User: The target is an Hpt domain-containing protein from Desulfobulbaceae.

Target sequence: MTDVEYKRSIRDHLLRAYMLSDEKIAIFLPRFLTTLKTHLDNLQQPLQTENLEELSKAAHTLKGALLNLGLKELADIAYHIELQSRAGDETTDYSALFERLCREINSFAGADTKQETDKLSQ

Starting nanobody, numbered sequentially: QVQLQESGGGLVQAGDSLRLSCAASGRTFLISAMGWFRQAPGKEREFVAASRRKTYYADSVKGRFTISRNNAKNTVYLQMNSLKPEDTAVYYCVARGFGKNPNVDEEDAWDYWGQGTQVTVSS

Predicted starting complex, target first:
Amino acid sequence: MTDVEYKRSIRDHLLRAYMLSDEKIAIFLPRFLTTLKTHLDNLQQPLQTENLEELSKAAHTLKGALLNLGLKELADIAYHIELQSRAGDETTDYSALFERLCREINSFAGADTKQETDKLSQ
Amino acid sequence: QVQLQESGGGLVQAGDSLRLSCAASGRTFLISAMGWFRQAPGKEREFVAASRRKTYYADSVKGRFTISRNNAKNTVYLQMNSLKPEDTAVYYCVARGFGKNPNVDEEDAWDYWGQGTQVTVSS
Repeated sequence: MTDVEYKRSIRDHLLRAYMLSDEKIAIFLPRFLTTLKTHLDNLQQPLQTENLEELSKAAHTLKGALLNLGLKELADIAYHIELQSRAGDETTDYSALFERLCREINSFAGADTKQETDKLSQ
Repeated sequence: QVQLQESGGGLVQAGDSLRLSCAASGRTFLISAMGWFRQAPGKEREFVAASRRKTYYADSVKGRFTISRNNAKNTVYLQMNSLKPEDTAVYYCVARGFGKNPNVDEEDAWDYWGQGTQVTVSS
């Protein structure tokens, strides 16, 4: 899915689920994408330290943020990480699952979130 | 992906010390462990040391070799003291992400391999 397709899908979800106007979506979407990126990045340290408890907590938070944006297929990946890490499974390829999430999320959350965050002056 | 570049190999005398370095580049956020294997002429590759949640050593190098890691630089080091002619080998840097085979002393536990650096210990 391209970044344009992802952003359109998110906007449609925000309108449908939360009744947000186009103006409010334009204001809030950069904040939502910045928050999503932060939650994604929070998986790095648990993965690098192989800390299953912290990995499960980070994956749970990421799953919730993805669901709030209507990104069910990506949320299912985060959920798989959450469940396997909570079960203590050390053979699940967590690095590959994380790499897939990075590839998909960064395709739509990268440069635009920086620009909109700078404009919001906080 | 991840690329590994070893350095610090060379020719030394028995009893000398040598420090190997390996720098990782590319998608290094995927790495949870780094380590070293070696291959002497005519022998199979063997595990030397790994830095994961803790450090691991082959019995033949315990007490003489020390693995250390600088996570900010994505670099692993092997300090080799009291070198013996039996330590002569090509030393390979290895790296892996979290998951799959948890047994660090097995070759298939490691996703990324360097090209190797020669260490020769003369008597």

Reply: All structures and binding effects here are model predictions, with no assay behind them.

User: R27Y+F29M+S32T: good idea or bad idea for binding?

Reply: Bad idea; predicted binding drops sharply, with no dependable pose. In the starting binder's CDR1, Arg27 forms a salt bridge with target Glu99, Phe29 rests against target Gln44 and Phe98, and Ser32 hydrogen-bonds to target Glu50. Tyrosine cannot keep that salt bridge, but the mutations can't be judged separately. The starting design remains the current lead.

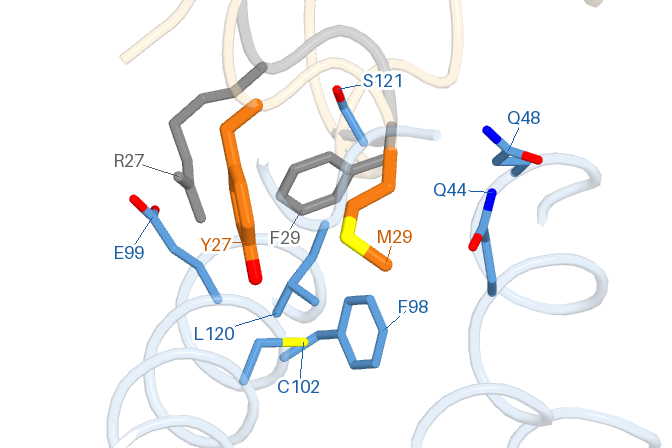
F29M and R27Y near target Gln44, Gln48, Phe98 and Glu99, with old side chains gray, new ones orange and target residues blue. Throughout, dashed lines are the polar contacts of just the one model drawn; the text goes by what most predictions agree on, which may be fewer bonds.

User: Predict the consequence of R27Y+F29L+S32W for target engagement.

Reply: Probably much weaker engagement, so the variant is dropped. The model cannot place it reliably. Besides the lost charge at binder position 27, a bulky tryptophan replaces the small serine lying against target Gln48 and Glu50. Crowding is plausible, though untested on its own.

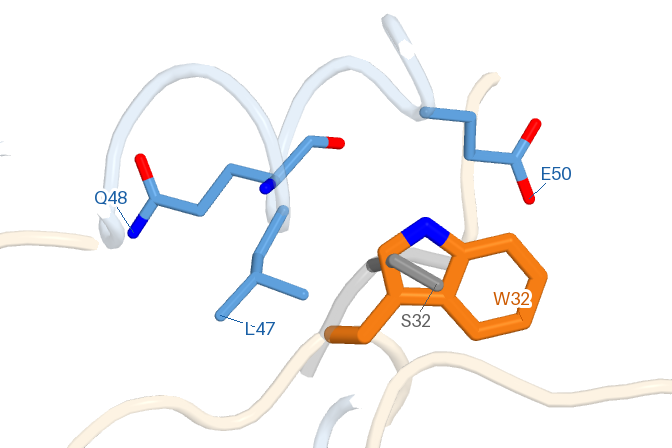
S32W beside target Leu47, Gln48 and Glu50.

User: Is the G99P variant a stronger binder than the current lead, or a weaker one?

Reply: A far weaker one, by prediction, and its pose is uncertain. Binder Gly99 in CDR3 only grazes the target loop from Glu90 to Asp93. Its neighbors make backbone hydrogen bonds to the target, however, and proline may forbid the loop shape they need.

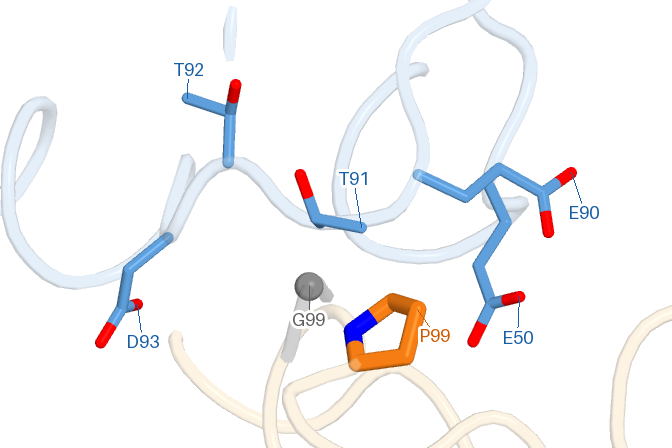
G99P near target Glu50 and the loop from Glu90 to Asp93.

User: Is F98L good or bad for binding?

Reply: Bad; computed binding falls steeply and no convincing complex forms. Binder Phe98 in CDR3 nestles among target Leu47, Glu50, Leu52, Leu55, Glu90 and Tyr94, while its backbone hydrogen-bonds to Tyr94 and Ser95. Leucine is also hydrophobic, but probably too small to fill this pocket as the ring does.

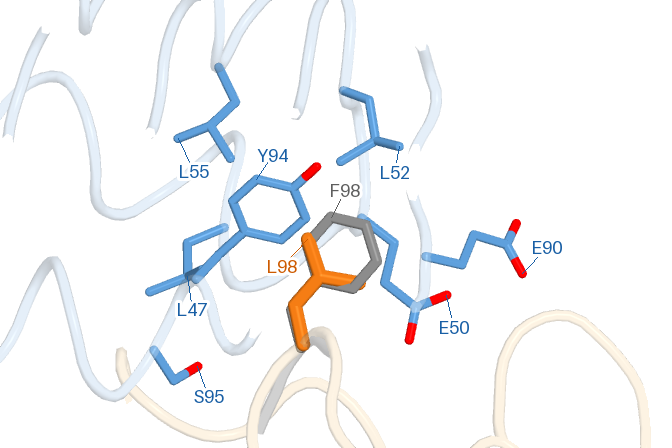
F98L among target Leu47, Leu52, Leu55 and Tyr94.

User: What should K100W do to target engagement?

Reply: Probably weaken it greatly, leaving the binding mode unresolved. Binder Lys100 in CDR3 lies against target Asp93 and makes a backbone hydrogen bond with Thr91. A broad, neutral ring may suit this acidic loop less than a slender, positive side chain.

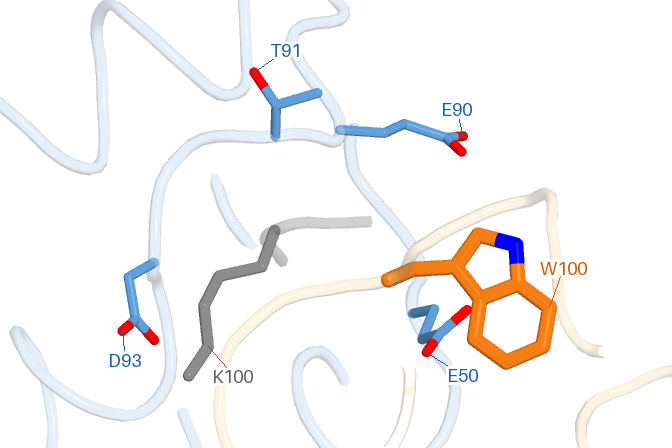
K100W laid onto the earlier pose, near target Glu90, Thr91 and Asp93.

User: Which describes S32V better, stronger or weaker than the current lead?

Reply: Much weaker, in the prediction, with no trustworthy pose. Valine lacks the hydroxyl that binder Ser32 offers target Glu50. Threonine and tryptophan also appeared in poor variants, which fits a preference for something small, polar and unbranched, though only valine is tested alone.

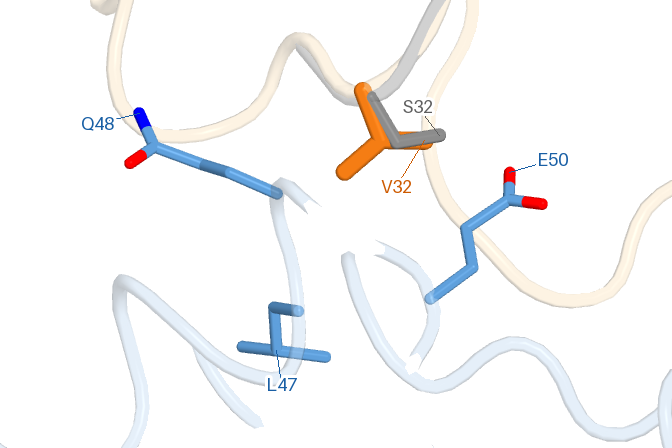
S32V laid onto the earlier pose, beside target Gln48 and Glu50.

User: L30M: good idea or bad?

Reply: Bad idea; modelled binding drops heavily and the placement becomes unreliable. Binder Leu30 in CDR1 leans on target Ser95 and Glu99. Those contacts don't explain why such a mild swap costs so much.

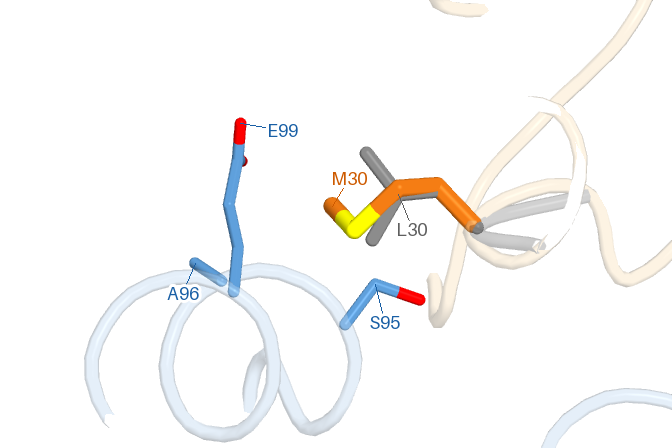
L30M laid onto the earlier pose, near target Ser95, Ala96 and Glu99.

User: Predict how F29Y+R53K+G99E affects engagement.

Reply: Probably far weaker engagement, without a settled pose. Binder Arg53 in CDR2 forms salt bridges with target Glu50 and Glu90, which lysine may reproduce poorly. G99E puts a negative charge near target Glu90 and Asp93, and F29Y adds a hydroxyl near target Phe98. Any of them could contribute.

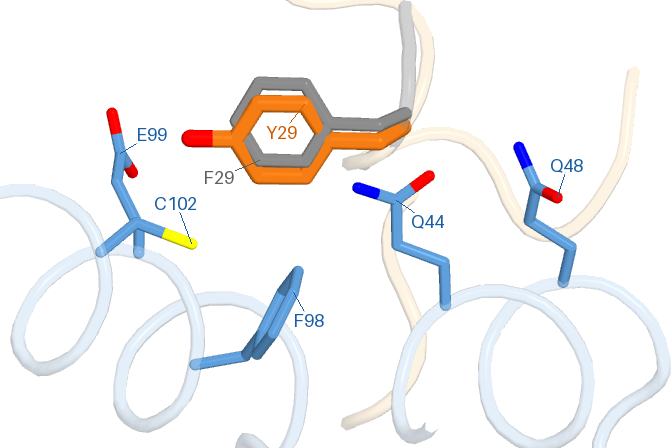
F29Y laid onto the earlier pose, near target Gln44, Gln48 and Phe98.

User: Does F29I make a stronger binder than the current lead, or a weaker one?

Reply: A stronger one, as predicted, and it becomes the current lead. Binder Phe29 touched target Gln44 and Phe98. Ile29 keeps Gln44, gives up Phe98 and gains a backbone hydrogen bond to target Gln48. The smaller side chain may let CDR1 settle closer to that helix.

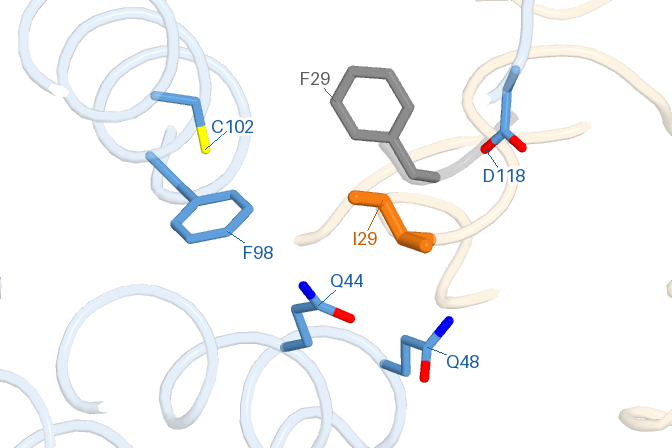
F29I beside target Gln44, Gln48 and Phe98.

User: Is K100R a good idea for binding?

Reply: No; predicted binding plunges, and the model finds no firm pose. Arginine keeps the positive charge beside target Asp93, so charge alone cannot explain the preference for lysine. Since tryptophan also fares badly, the spot may reject broad, flat groups.

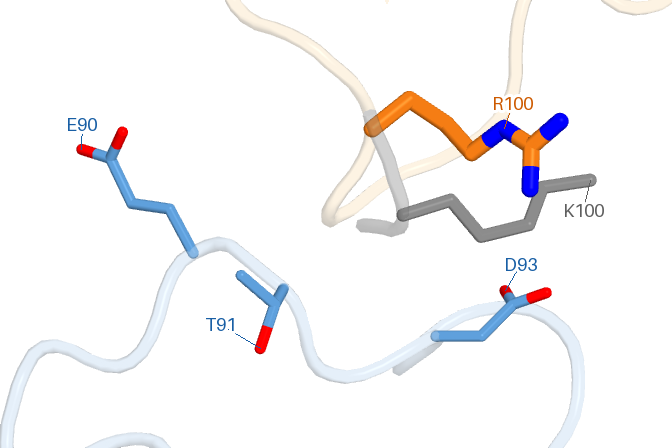
K100R near target Glu90, Thr91 and Asp93.

User: What is the likely consequence of P102V for engagement?

Reply: Probably much weaker engagement, with the complex poorly defined. Binder Pro102 only brushes target Thr91, so direct contact explains little. Its rigid ring may instead hold CDR3 in shape.

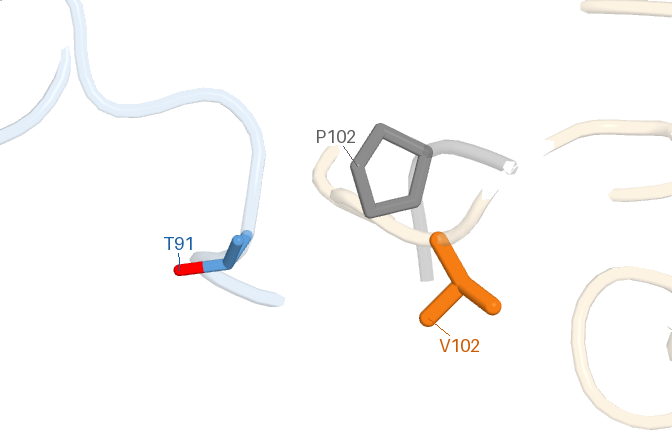
P102V laid onto the earlier pose, near target Thr91.

User: Stronger or weaker than the current lead: which fits L30P?

Reply: Stronger, according to the model, so it joins F29I in the current lead. Binder Leu30 was touching target Phe98 and Glu99; Pro30 meets target Gln44, Leu47, Gln48 and Phe98. Binder Ile29 moves onto target Ser95 and Glu99, losing its hydrogen bond to Gln48, which binder Asn71 now touches. Binder Arg27 loses its salt bridge. Proline seems to reseat CDR1, with packing that outweighs those losses.

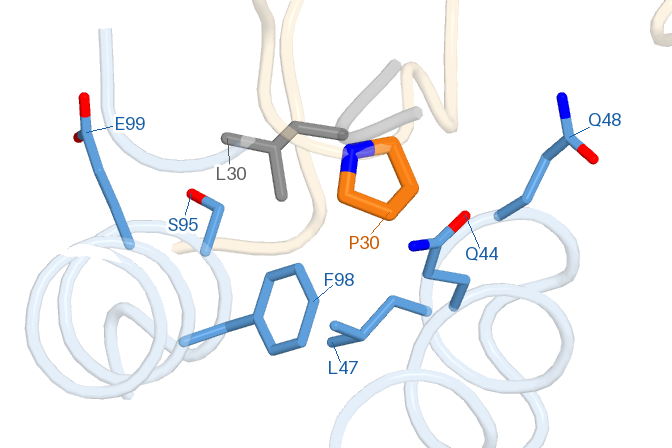
L30P among target Gln44, Leu47, Gln48 and Phe98.

User: I29S: good or bad for binding?

Reply: Neither, really. Predicted binding holds steady, and the current lead keeps Ile29. Isoleucine packs against target Ser95 and Glu99, whereas serine hydrogen-bonds to the Ser95 backbone and to Glu99, still touching the latter. Polar bonds apparently make up for the lost bulk.

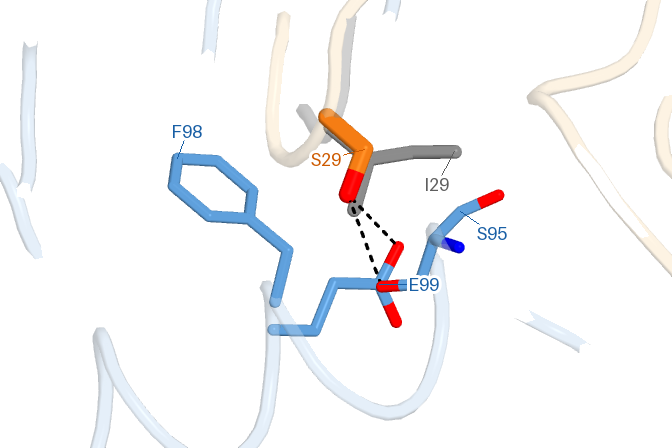
I29S near target Ser95, Phe98 and Glu99.

User: Predict the effect of I29S+P30L+G97K on engagement.

Reply: Probably stronger engagement, making this variant the current lead. Binder Gly97 in CDR3 scarcely reached target Ser95; Lys97 packs against it and forms a salt bridge with target Glu99. Binder Ser29 hydrogen-bonds through its backbone to target Gln48, and the restored Leu30 covers target Leu47, Phe98 and Glu99.

Elsewhere, binder Arg96 gains a salt bridge with target Glu50 as Arg53 loses its own, and binder Pro102 meets target Glu90. Binder Asn71 leaves Gln48, and binder Phe98 loses its backbone bond to Tyr94. The added charge suits this acidic surface, but no variant isolates G97K.

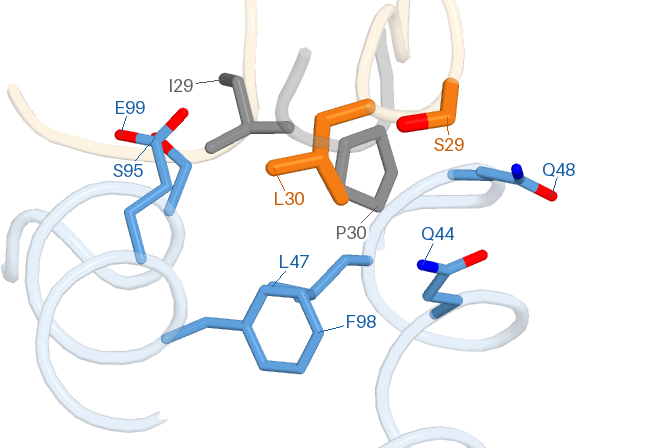
P30L and I29S near target Leu47, Gln48, Phe98 and Glu99.

User: Is R53F+F98W+K100W stronger than the current lead, or weaker?

Reply: Far weaker in the model, with no credible pose, so it is set aside. R53F removes a salt bridge with target Glu90, F98W may overfill the pocket by target Leu52 and Tyr94, and K100W already fared badly alone. Their separate shares are unknown.

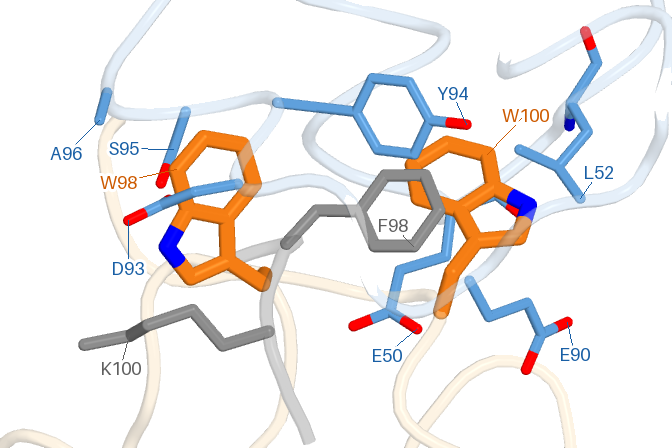
F98W and K100W laid onto the earlier pose, near target Leu52, Asp93 and Tyr94.

User: R96Q: good idea or bad idea?

Reply: Bad idea; expected binding falls sharply and the pose becomes doubtful. Binder Arg96 in CDR3 pairs with target Glu50. Neutral glutamine cannot form that salt bridge, which suggests the charge matters.

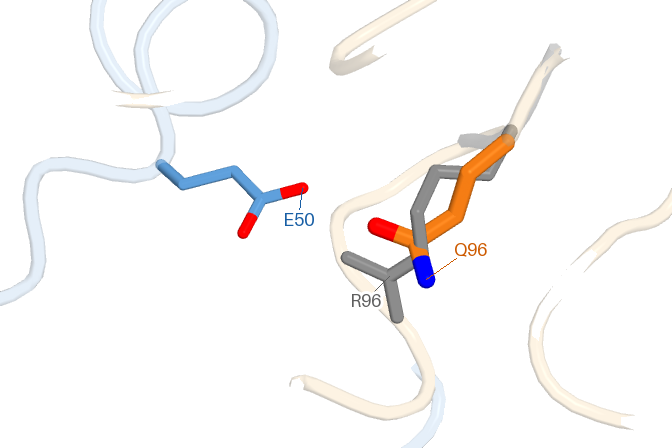
R96Q laid onto the earlier pose, beside target Glu50.

User: Which design is best overall, and what does this target want?

Reply: The best comes from I29S+P30L+G97K and differs from the start only by F29S+G97K. It is predicted to bind far better than the start, with a confidently modelled interface.

Its sequence: QVQLQESGGGLVQAGDSLRLSCAASGRTSLISAMGWFRQAPGKEREFVAASRRKTYYADSVKGRFTISRNNAKNTVYLQMNSLKPEDTAVYYCVARKFGKNPNVDEEDAWDYWGQGTQVTVSS

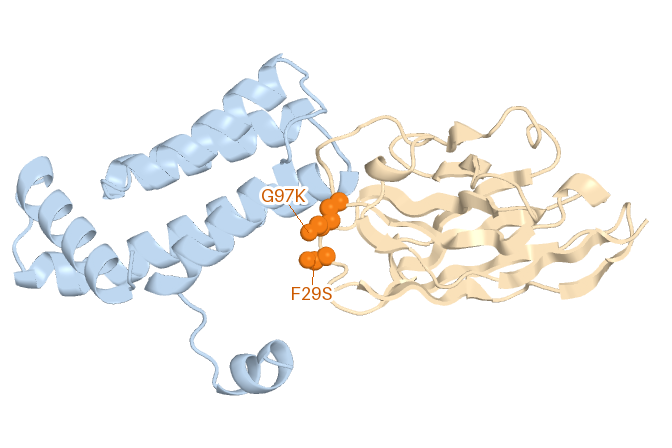
The whole final complex, with the target pale blue, the binder pale orange and side chains changed from the start as orange spheres.

The predictions favor a phenylalanine at binder position 98, filling the pocket of target Leu47, Leu52, Leu55 and Tyr94. Around it they favor positive side chains facing acidic ones: binder Arg52, Arg53 and Arg96 toward target Glu50 or Glu90, Lys97 toward Glu99, and specifically lysine at 100 against Asp93. In CDR1 they favor Ser32 for its hydrogen bond to target Glu50, serine or isoleucine at 29, and leucine or proline at 30, depending on the neighbors.

They argue against shrinking binder Phe98, neutralizing Arg96, replacing Gly99 with proline or Pro102 with valine, and placing valine at 32, methionine at 30, or arginine or tryptophan at 100. Even conservative swaps can undo the predicted fit.